# Nanobody variants against ATP synthase subunit delta

Target, ATP synthase subunit delta from Bacteria candidate phyla: MKAEQYAQALYDALNESKPEDHEKILDNLVRVLSQNGDLKLYDQIEEHYKRIEAEGKGIKQVEITTAQPHRSKEILEHLNKIVGDKVDVKEKIDEDIIGGVVVRVDDTLIDGSIKNSLKQLRKAISK

Starting nanobody: EVQLVESGGGLVQPGGSLRLSCAASGRITSINSMGWYRQAPGKGRELVAGINTGGDSTGYADSVKGRFTISRDNAKNTLYLQMNSLRPEDTAVYYCAFDKYFVTKFRESNFDYWGQGTLVTVSS

Co-folded model of the target and the binder:
Amino acid sequence: MKAEQYAQALYDALNESKPEDHEKILDNLVRVLSQNGDLKLYDQIEEHYKRIEAEGKGIKQVEITTAQPHRSKEILEHLNKIVGDKVDVKEKIDEDIIGGVVVRVDDTLIDGSIKNSLKQLRKAISK
Amino acid sequence: EVQLVESGGGLVQPGGSLRLSCAASGRITSINSMGWYRQAPGKGRELVAGINTGGDSTGYADSVKGRFTISRDNAKNTLYLQMNSLRPEDTAVYYCAFDKYFVTKFRESNFDYWGQGTLVTVSS
């Protein structure tokens, strides 16, 4: 869509330029958005830009949902071979899930219990 | 852009202690990984300690285990290194490193932002 096209263009422009020119590029984007009546898309453009930036670095997006406050470290360390050396992690608490951890890696949802979460996740992504 | 400013370095006698601080400044929405590295004269830069969000995911070089403690204040985006029982071989420039993503291994190449360093000299 239009916001994604703006975000891709911005990403390409910033990566082809020196840091000292980045402010000019951002100012030009705002001017173009204003001229086209697209200032309302700013938040969507920023969201798409962040996604494009992470993808360009090979960084997986991981959302970890637990029934109770837990640390996600062990899950991410065991996922290293699949998610790589860096991940964009979001943590949520949802008391309605039954006794476990739900992990989303990009668009793939994996559901598991506390006792079996690492084993089930490893099975699902290892074959 | 993120800038890292280290402080707390100095001259100390063997067996002494120092506490290093690293403050992150600039526009940051989150910091997921930070670390301390050091570089002795004529040597490469090596990991001292790393820490991820929440403070429970830490890693230490074998040479500093039991003597150094890494910690962070997430509200202030500030990293600390408590260095106890200092030895002459701990003499180095200490660098703070930061990444906005969760690093699963504390490799130097996984950190995008670096401070300019603070000198620690352990000498009589």
């Amino acid at each position: 869509m239009k916001a994604e096209q703006y975000a891709q263009a911005l990403y390409d422009a910033l990566n082809e330029s020196k840091p000292e020119d980045h402010e000019k590029i951002l100012d030009n984007l705002v001017r173009v958005l204003s001229q086209n009546g697209d200032l309302k898309l700013y938040d969507q453009i920023e969201e798409h830009y962040k996604r494009i930036e992470a993808e360009g670095k090979g960084i997986k997006q991981v959302e970890i949902t637990t029934a109770q406050p837990h640390r996600s470290k062990e899950i991410l360390e065991h996922l290293n071979k699949i998610v790589g050396d860096k991940v964009d992690v979001k943590e949520k608490i949802d008391e309605d899930i039954i006794g476990g951890v739900v992990v989303r890696v990009d668009d793939t949802l994996i559901d598991g219990s506390i006792k079996n979460s690492l084993k089930q996740l490893r099975k699902a992504i290892s074959k | 852009e993120v800038q890292l400013v280290e402080s707390g370095g100095g001259l100390v006698q063997p067996g002494g202690s120092l506490r290093l601080s690293c403050a992150a400044s600039g526009r940051i929405t989150s910091i997921n990984s930070m670390g301390w590295y050091r570089q002795a004269p004529g040597k490469g830069r090596e990991l001292v300690a790393g820490i991820n969000t929440g403070g429970d995911s830490t890693g230490y070089a074998d040479s500093v285990k039991g003597r150094f403690t890494i910690s962070r204040d997430n509200a202030k985006n500030t990293l600390y290194l408590q260095m106890n029982s200092l030895r002459p071989e701990d003499t180095a420039v200490y660098y703070c490193a930061f990444d906005k993503y969760f690093v699963t291994k504390f490799r130097e190449s996984n950190f995008d932002y670096w401070g300019q360093g603070t000198l620690v000299t352990v000498s009589s």

The site covered helical target residues, including E53, K57 and L76, and a loop running into a strand from G84 to V89. The binder initially met it through CDR3. Numbering is sequential along each chain, without an antibody scheme.

All structures and outcomes here were computed from models of the interface, and none was measured. Each variant was built on and compared with the template, the best design up to that point.

## CDR3 and CDR1 around the target loop

Evaluated N110G. Binder N110 had rested against target D85 and K86, its backbone hydrogen-bonding to K86. The variant was predicted to bind more weakly than the template. It had no reliable pose, perhaps because glycine removed the packing and loosened CDR3.

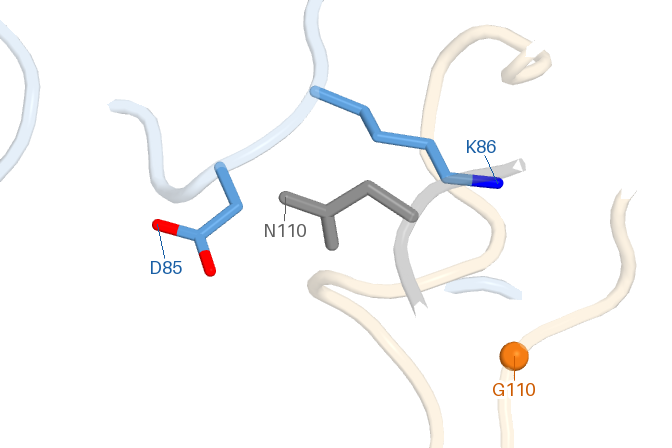
N110G laid onto the template's pose near target D85 and K86, with the old side chain gray, the new one orange and target residues blue. In every panel, a dashed line is a polar contact in that particular model; the discussion ignores those that don't recur across predictions.

S30W changed a CDR1 serine that had no consistent target contact. The predicted outcome was a loss of affinity. The model could not place this binder with confidence, and the contacts offered no explanation.

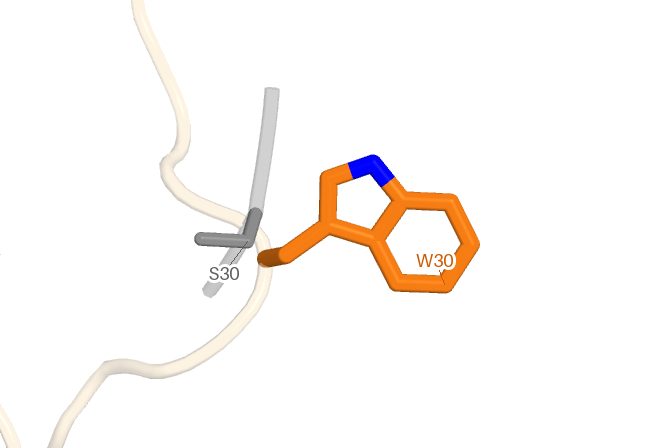
S30W, with no target residue close enough to be drawn.

In T104V+K105Y, binder T104 had packed against target N80 and D85 and hydrogen-bonded to the backbone of G84 and D85, while K105 only grazed D85. Modelled binding was far worse than the template's. No dependable pose emerged, and either mutation could have been responsible.

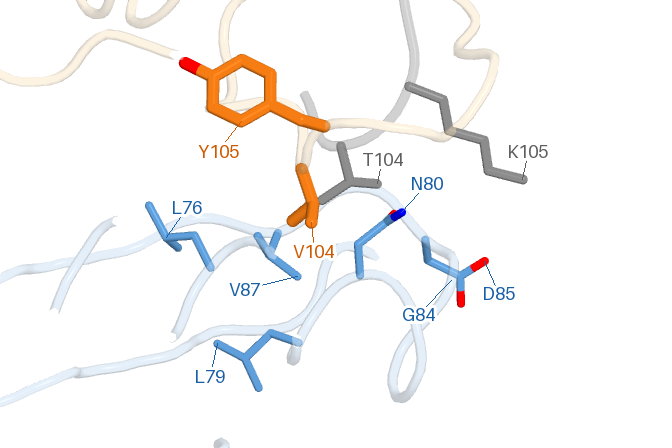
T104V+K105Y with target L76, N80, G84 and D85.

Evaluated K105Y alone, replacing the lysine at the edge of target D85. This binder was predicted to bind far more weakly, again without a settled pose. The mutation was therefore damaging by itself, possibly because it removed a positive charge near the aspartate or disturbed the shape of CDR3.

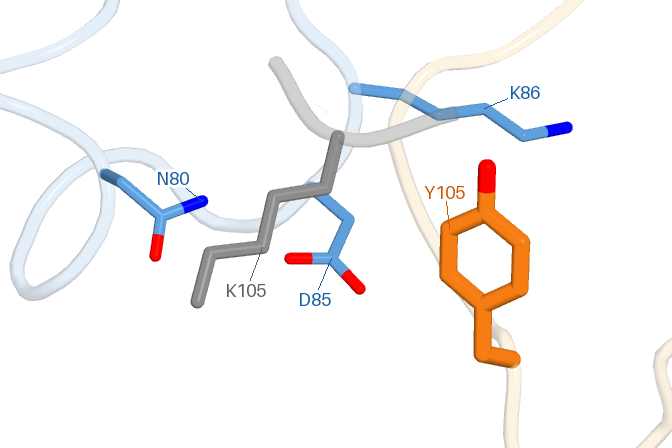
K105Y laid onto the template's pose near target N80, D85 and K86.

T104V alone replaced the threonine that lay against target N80, G84 and D85. The prediction was a gain of affinity, and the variant became the template. V104 kept the backbone pairing with D85, packed against L76, E77 and D85, and made a backbone hydrogen bond to K73. Binder Y101 also reached target A54, and F102 reached S72 and K73. Swapping a hydroxyl for a methyl probably suited the nonpolar surface of L76 and seated the loop against that helix.

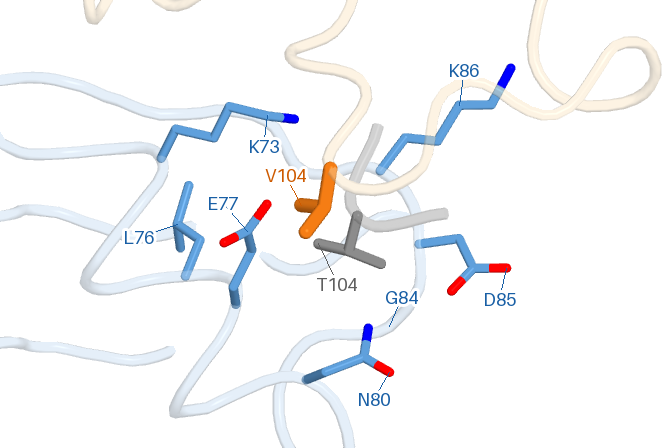
T104V with target K73, L76, E77 and D85.

## The helical surface and CDR3

In S30W+D56V+Y101W, binder S30 had by now brushed target K50, D56 had touched H70, and Y101 had lain against A54, I59, K86, V87 and D88. Computed binding was better than the template's, and all three mutations were carried forward.

W30 spread over target E46, Y49, K50 and E53, while V56 stayed on H70. W101 added K50 and E53 but left V87, and binder R27 formed a salt bridge with target D27. The broad rings plausibly covered more of the helix, though no mutation could be credited individually. S30W had fared poorly alone, so its effect may have depended on the other changes.

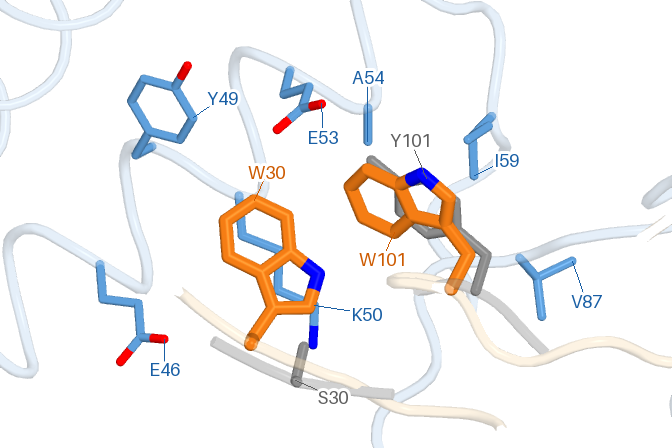
Y101W and S30W with target Y49, K50, E53, A54 and I59.

Evaluated W101F+R107K+D112F. Binder W101 had spanned the target surface from K50 to I59 and D88, while R107 and D112 formed salt bridges with D85 and K86, respectively. The variant was expected to bind far more weakly, and its placement was uncertain. The smaller ring, the altered basic group and the lost acid could each have contributed.

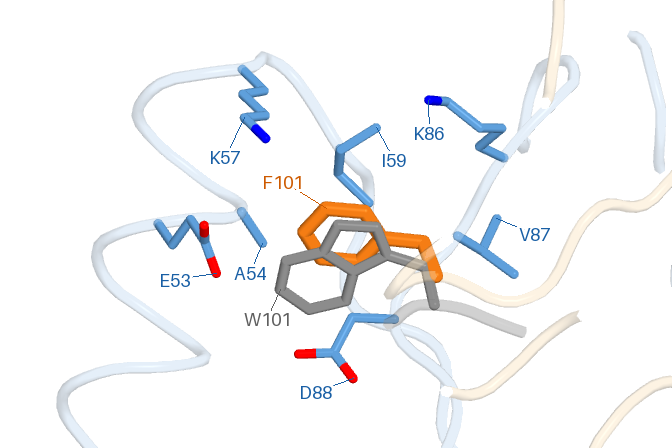
W101F with target E53, A54, I59, K86 and D88.

V104D+N110D replaced the binder valine lying against target L76, E77, D85 and V87, and the asparagine whose backbone bonded to K86. The predicted outcome was a large loss of affinity, with no trustworthy pose. Added negative charge near target E77 and D85 was a likely cause, although the mutations were not separated.

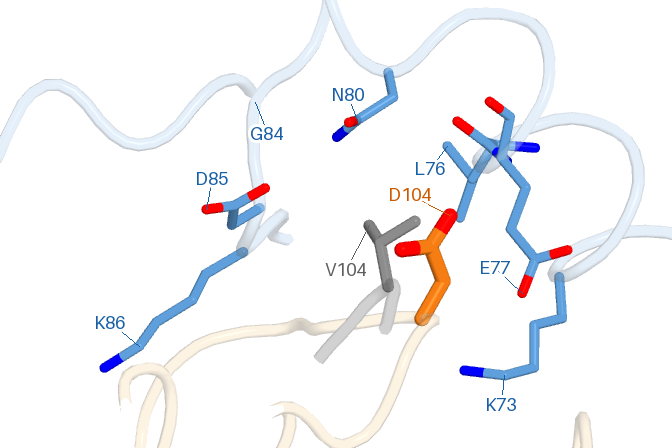
V104D laid onto the template's pose near target L76, E77 and D85.

## CDR1, CDR2 and the aromatic contacts

In R27W+N52Y, binder R27 had touched target L26 and paired with target D27, while N52 scarcely reached K73. Modelled binding was better than the template's, and this variant took its place. W27 kept the L26 contact without the salt bridge. Y52 and binder T58 now lay against K73, which lost its contacts with binder V103 and F106. Rings against leucine and the carbon chain of lysine may together have outweighed those losses.

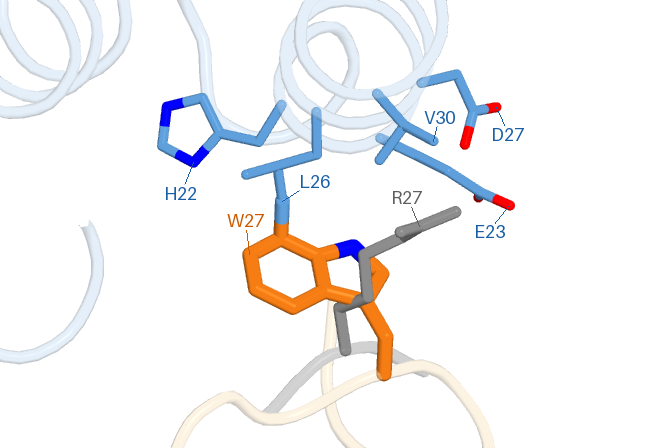
R27W with target E23, L26, D27 and V30.

Evaluated W101Y+F102Y. Binder W101 had covered target E53, A54, I59, K86 and D88. F102 had nestled among S72, K73, L76, V87 and V89, pairing its backbone with V87. The variant was predicted to bind more weakly. Y101 gained a hydrogen bond to E53 and Y102 one to the K73 backbone, but packing on K86 and S72 by these positions disappeared, as did the Y52 contact with K73. The new polar bonds apparently did not repay the altered fit.

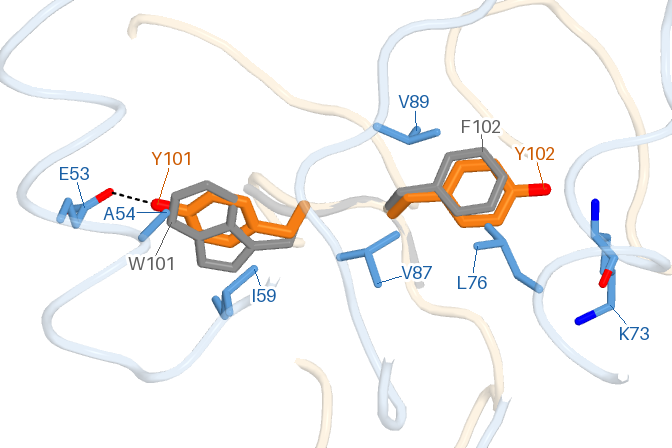
W101Y+F102Y with target E53, I59, K73, L76 and V87.

W27F+Y52R+F102L changed the binder rings on target L26, on K73 and in the patch around L76, respectively. The computed outcome was a large loss of affinity. F27 still met L26, but R52 hardly reached K73, and L102 lost S72 and K73. Binder T58 and V104 also let go of K73, and V104 shifted from L76 toward N80. A smaller side chain at 102 and a positive charge facing lysine may have loosened the hold on this helix.

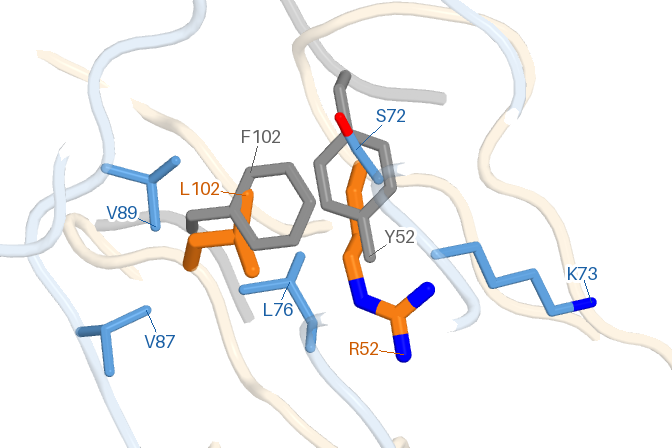
F102L and Y52R with target S72, K73, L76, V87 and V89.

W101N removed the binder ring bridging target A54 and I59 to K86 and D88. Predicted binding was far worse than the template's, and no convincing pose was found. A short, polar side chain probably could not cover this partly nonpolar surface.

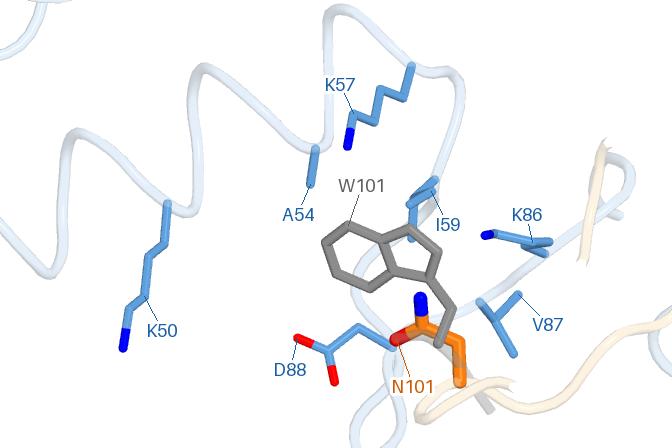
W101N with target A54, I59, K86 and D88.

## Residues facing D85 and K86, and their partners

Evaluated N110V. Binder N110 had touched target D85 and bonded to K86 through its backbone. This binder was predicted to bind about as strongly as the template, which was retained. V110 kept that bond and packed against both residues. Taken with the glycine result, this suggested that some side-chain bulk mattered here, while the amide was dispensable.

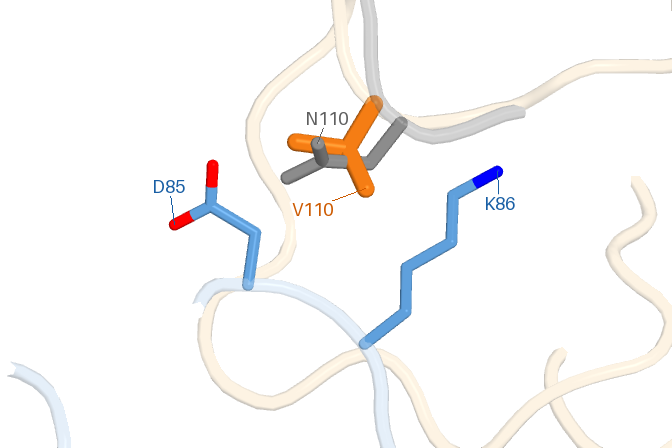
N110V with target D85 and K86.

In W30R+V104A, binder W30 had covered target Y49, K50 and E53, and V104 had packed against L76, E77 and D85. The prediction was a large loss of affinity. R30 touched only K50, a like charge. A104 kept L76 and D85 but lost E77 and the backbone bond to K73. Reduced coverage of both helices was the likely reason, with each mutation's share unknown.

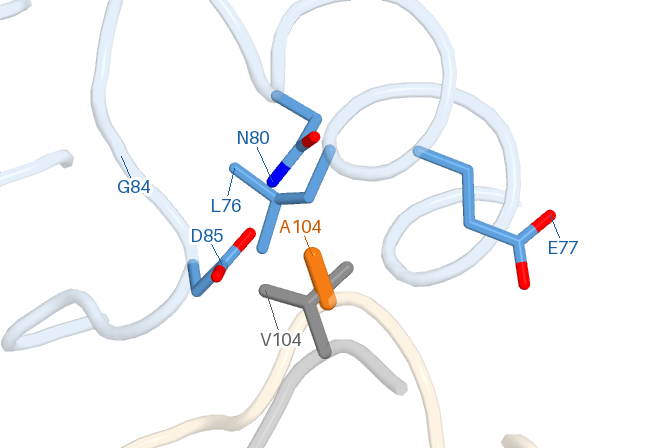
V104A with target L76, E77 and D85.

D99E+V104K lengthened the binder aspartate that formed a salt bridge with target K86 and replaced the valine beside L76 and E77. Modelled binding was far worse than the template's, with no reliable pose. Glutamate may have misplaced the charge, or lysine may have been too long and polar for the valine's niche.

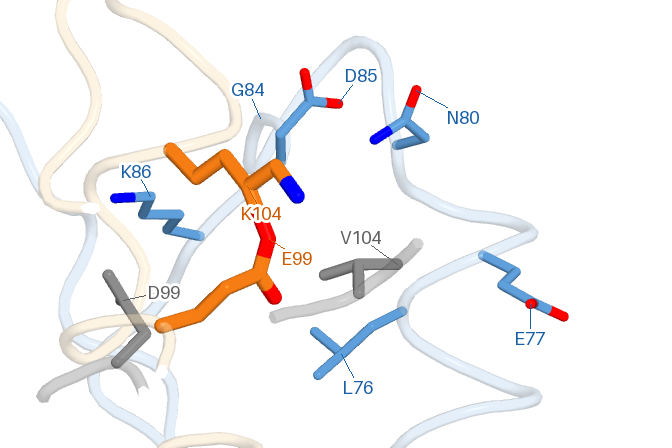
V104K and D99E laid onto the template's pose near target L76, E77 and K86.

Evaluated D99N, at the same salt bridge with target K86. The variant was expected to bind far more weakly and could not be placed confidently. Asparagine is nearly the size of aspartate but neutral, which pointed to the charge as important.

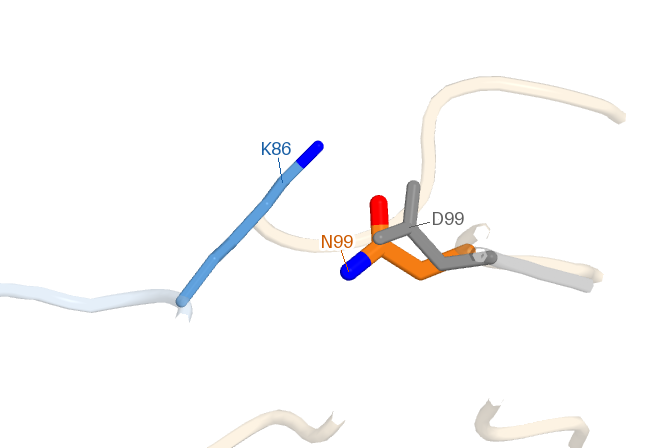
D99N laid onto the template's pose near target K86.

In D99V+V103R+N110H, binder D99 had paired with target K86, V103 had skimmed D85 and K86, and N110 had touched D85 and bonded to K86. The predicted outcome was a large loss of affinity, without a dependable pose. Losing the acid could have sufficed, as with D99N, and an arginine near K86 may have added repulsion.

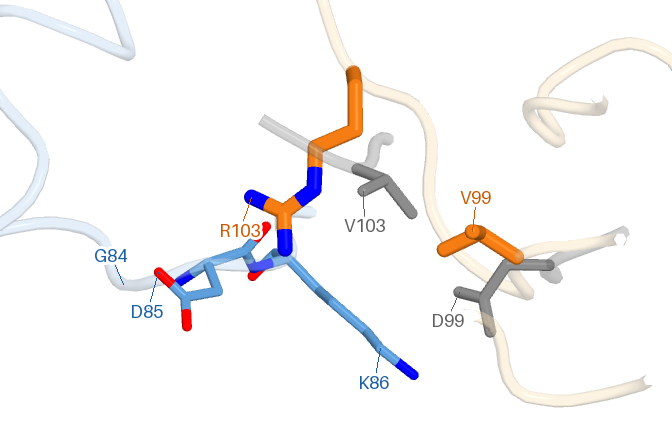
V103R and D99V laid onto the template's pose near target G84, D85 and K86.

## What the predictions favor at this site

The best design carried R27W+S30W+N52Y+D56V+Y101W+T104V. It was predicted to bind far better than the starting nanobody, with moderate confidence in the modelled interface.

Its sequence: EVQLVESGGGLVQPGGSLRLSCAASGWITWINSMGWYRQAPGKGRELVAGIYTGGVSTGYADSVKGRFTISRDNAKNTLYLQMNSLRPEDTAVYYCAFDKWFVVKFRESNFDYWGQGTLVTVSS

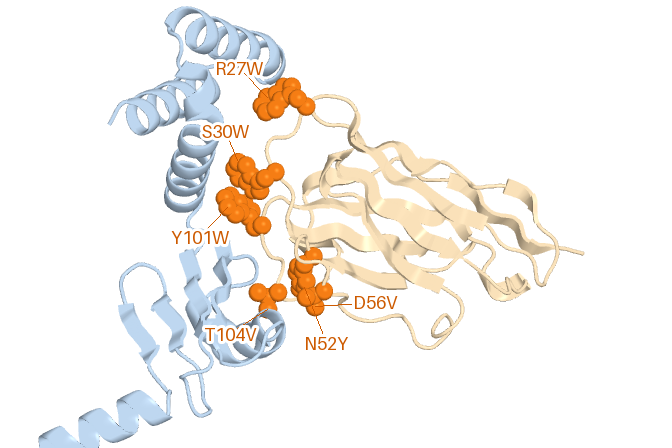
The final complex, with the target pale blue, the binder pale orange and side chains that differ from the start as orange spheres.

The predictions favor a CDR3 that pairs its backbone with target D85 and V87 and presents an acid to K86. Aspartate at binder 99 had the clearest support, with D112 also meeting K86 and K100 meeting E53. They favor a large aromatic at binder 101 over target A54 and I59, phenylalanine at 102 against L76, V87 and V89, and a compact nonpolar valine at 104 beside L76. Position 110 accepted asparagine or valine.

Around that core, the models favor binder W27 on target L26, W30 on Y49 and K50, Y52 on K73 and V56 on H70, although these were gained only in combinations.

The predictions argue against neutralizing binder D99, a small polar residue at 101, tyrosine at 105 and glycine at 110. Less directly, they also disfavor charging or shrinking 104 and placing arginine opposite the target's lysines.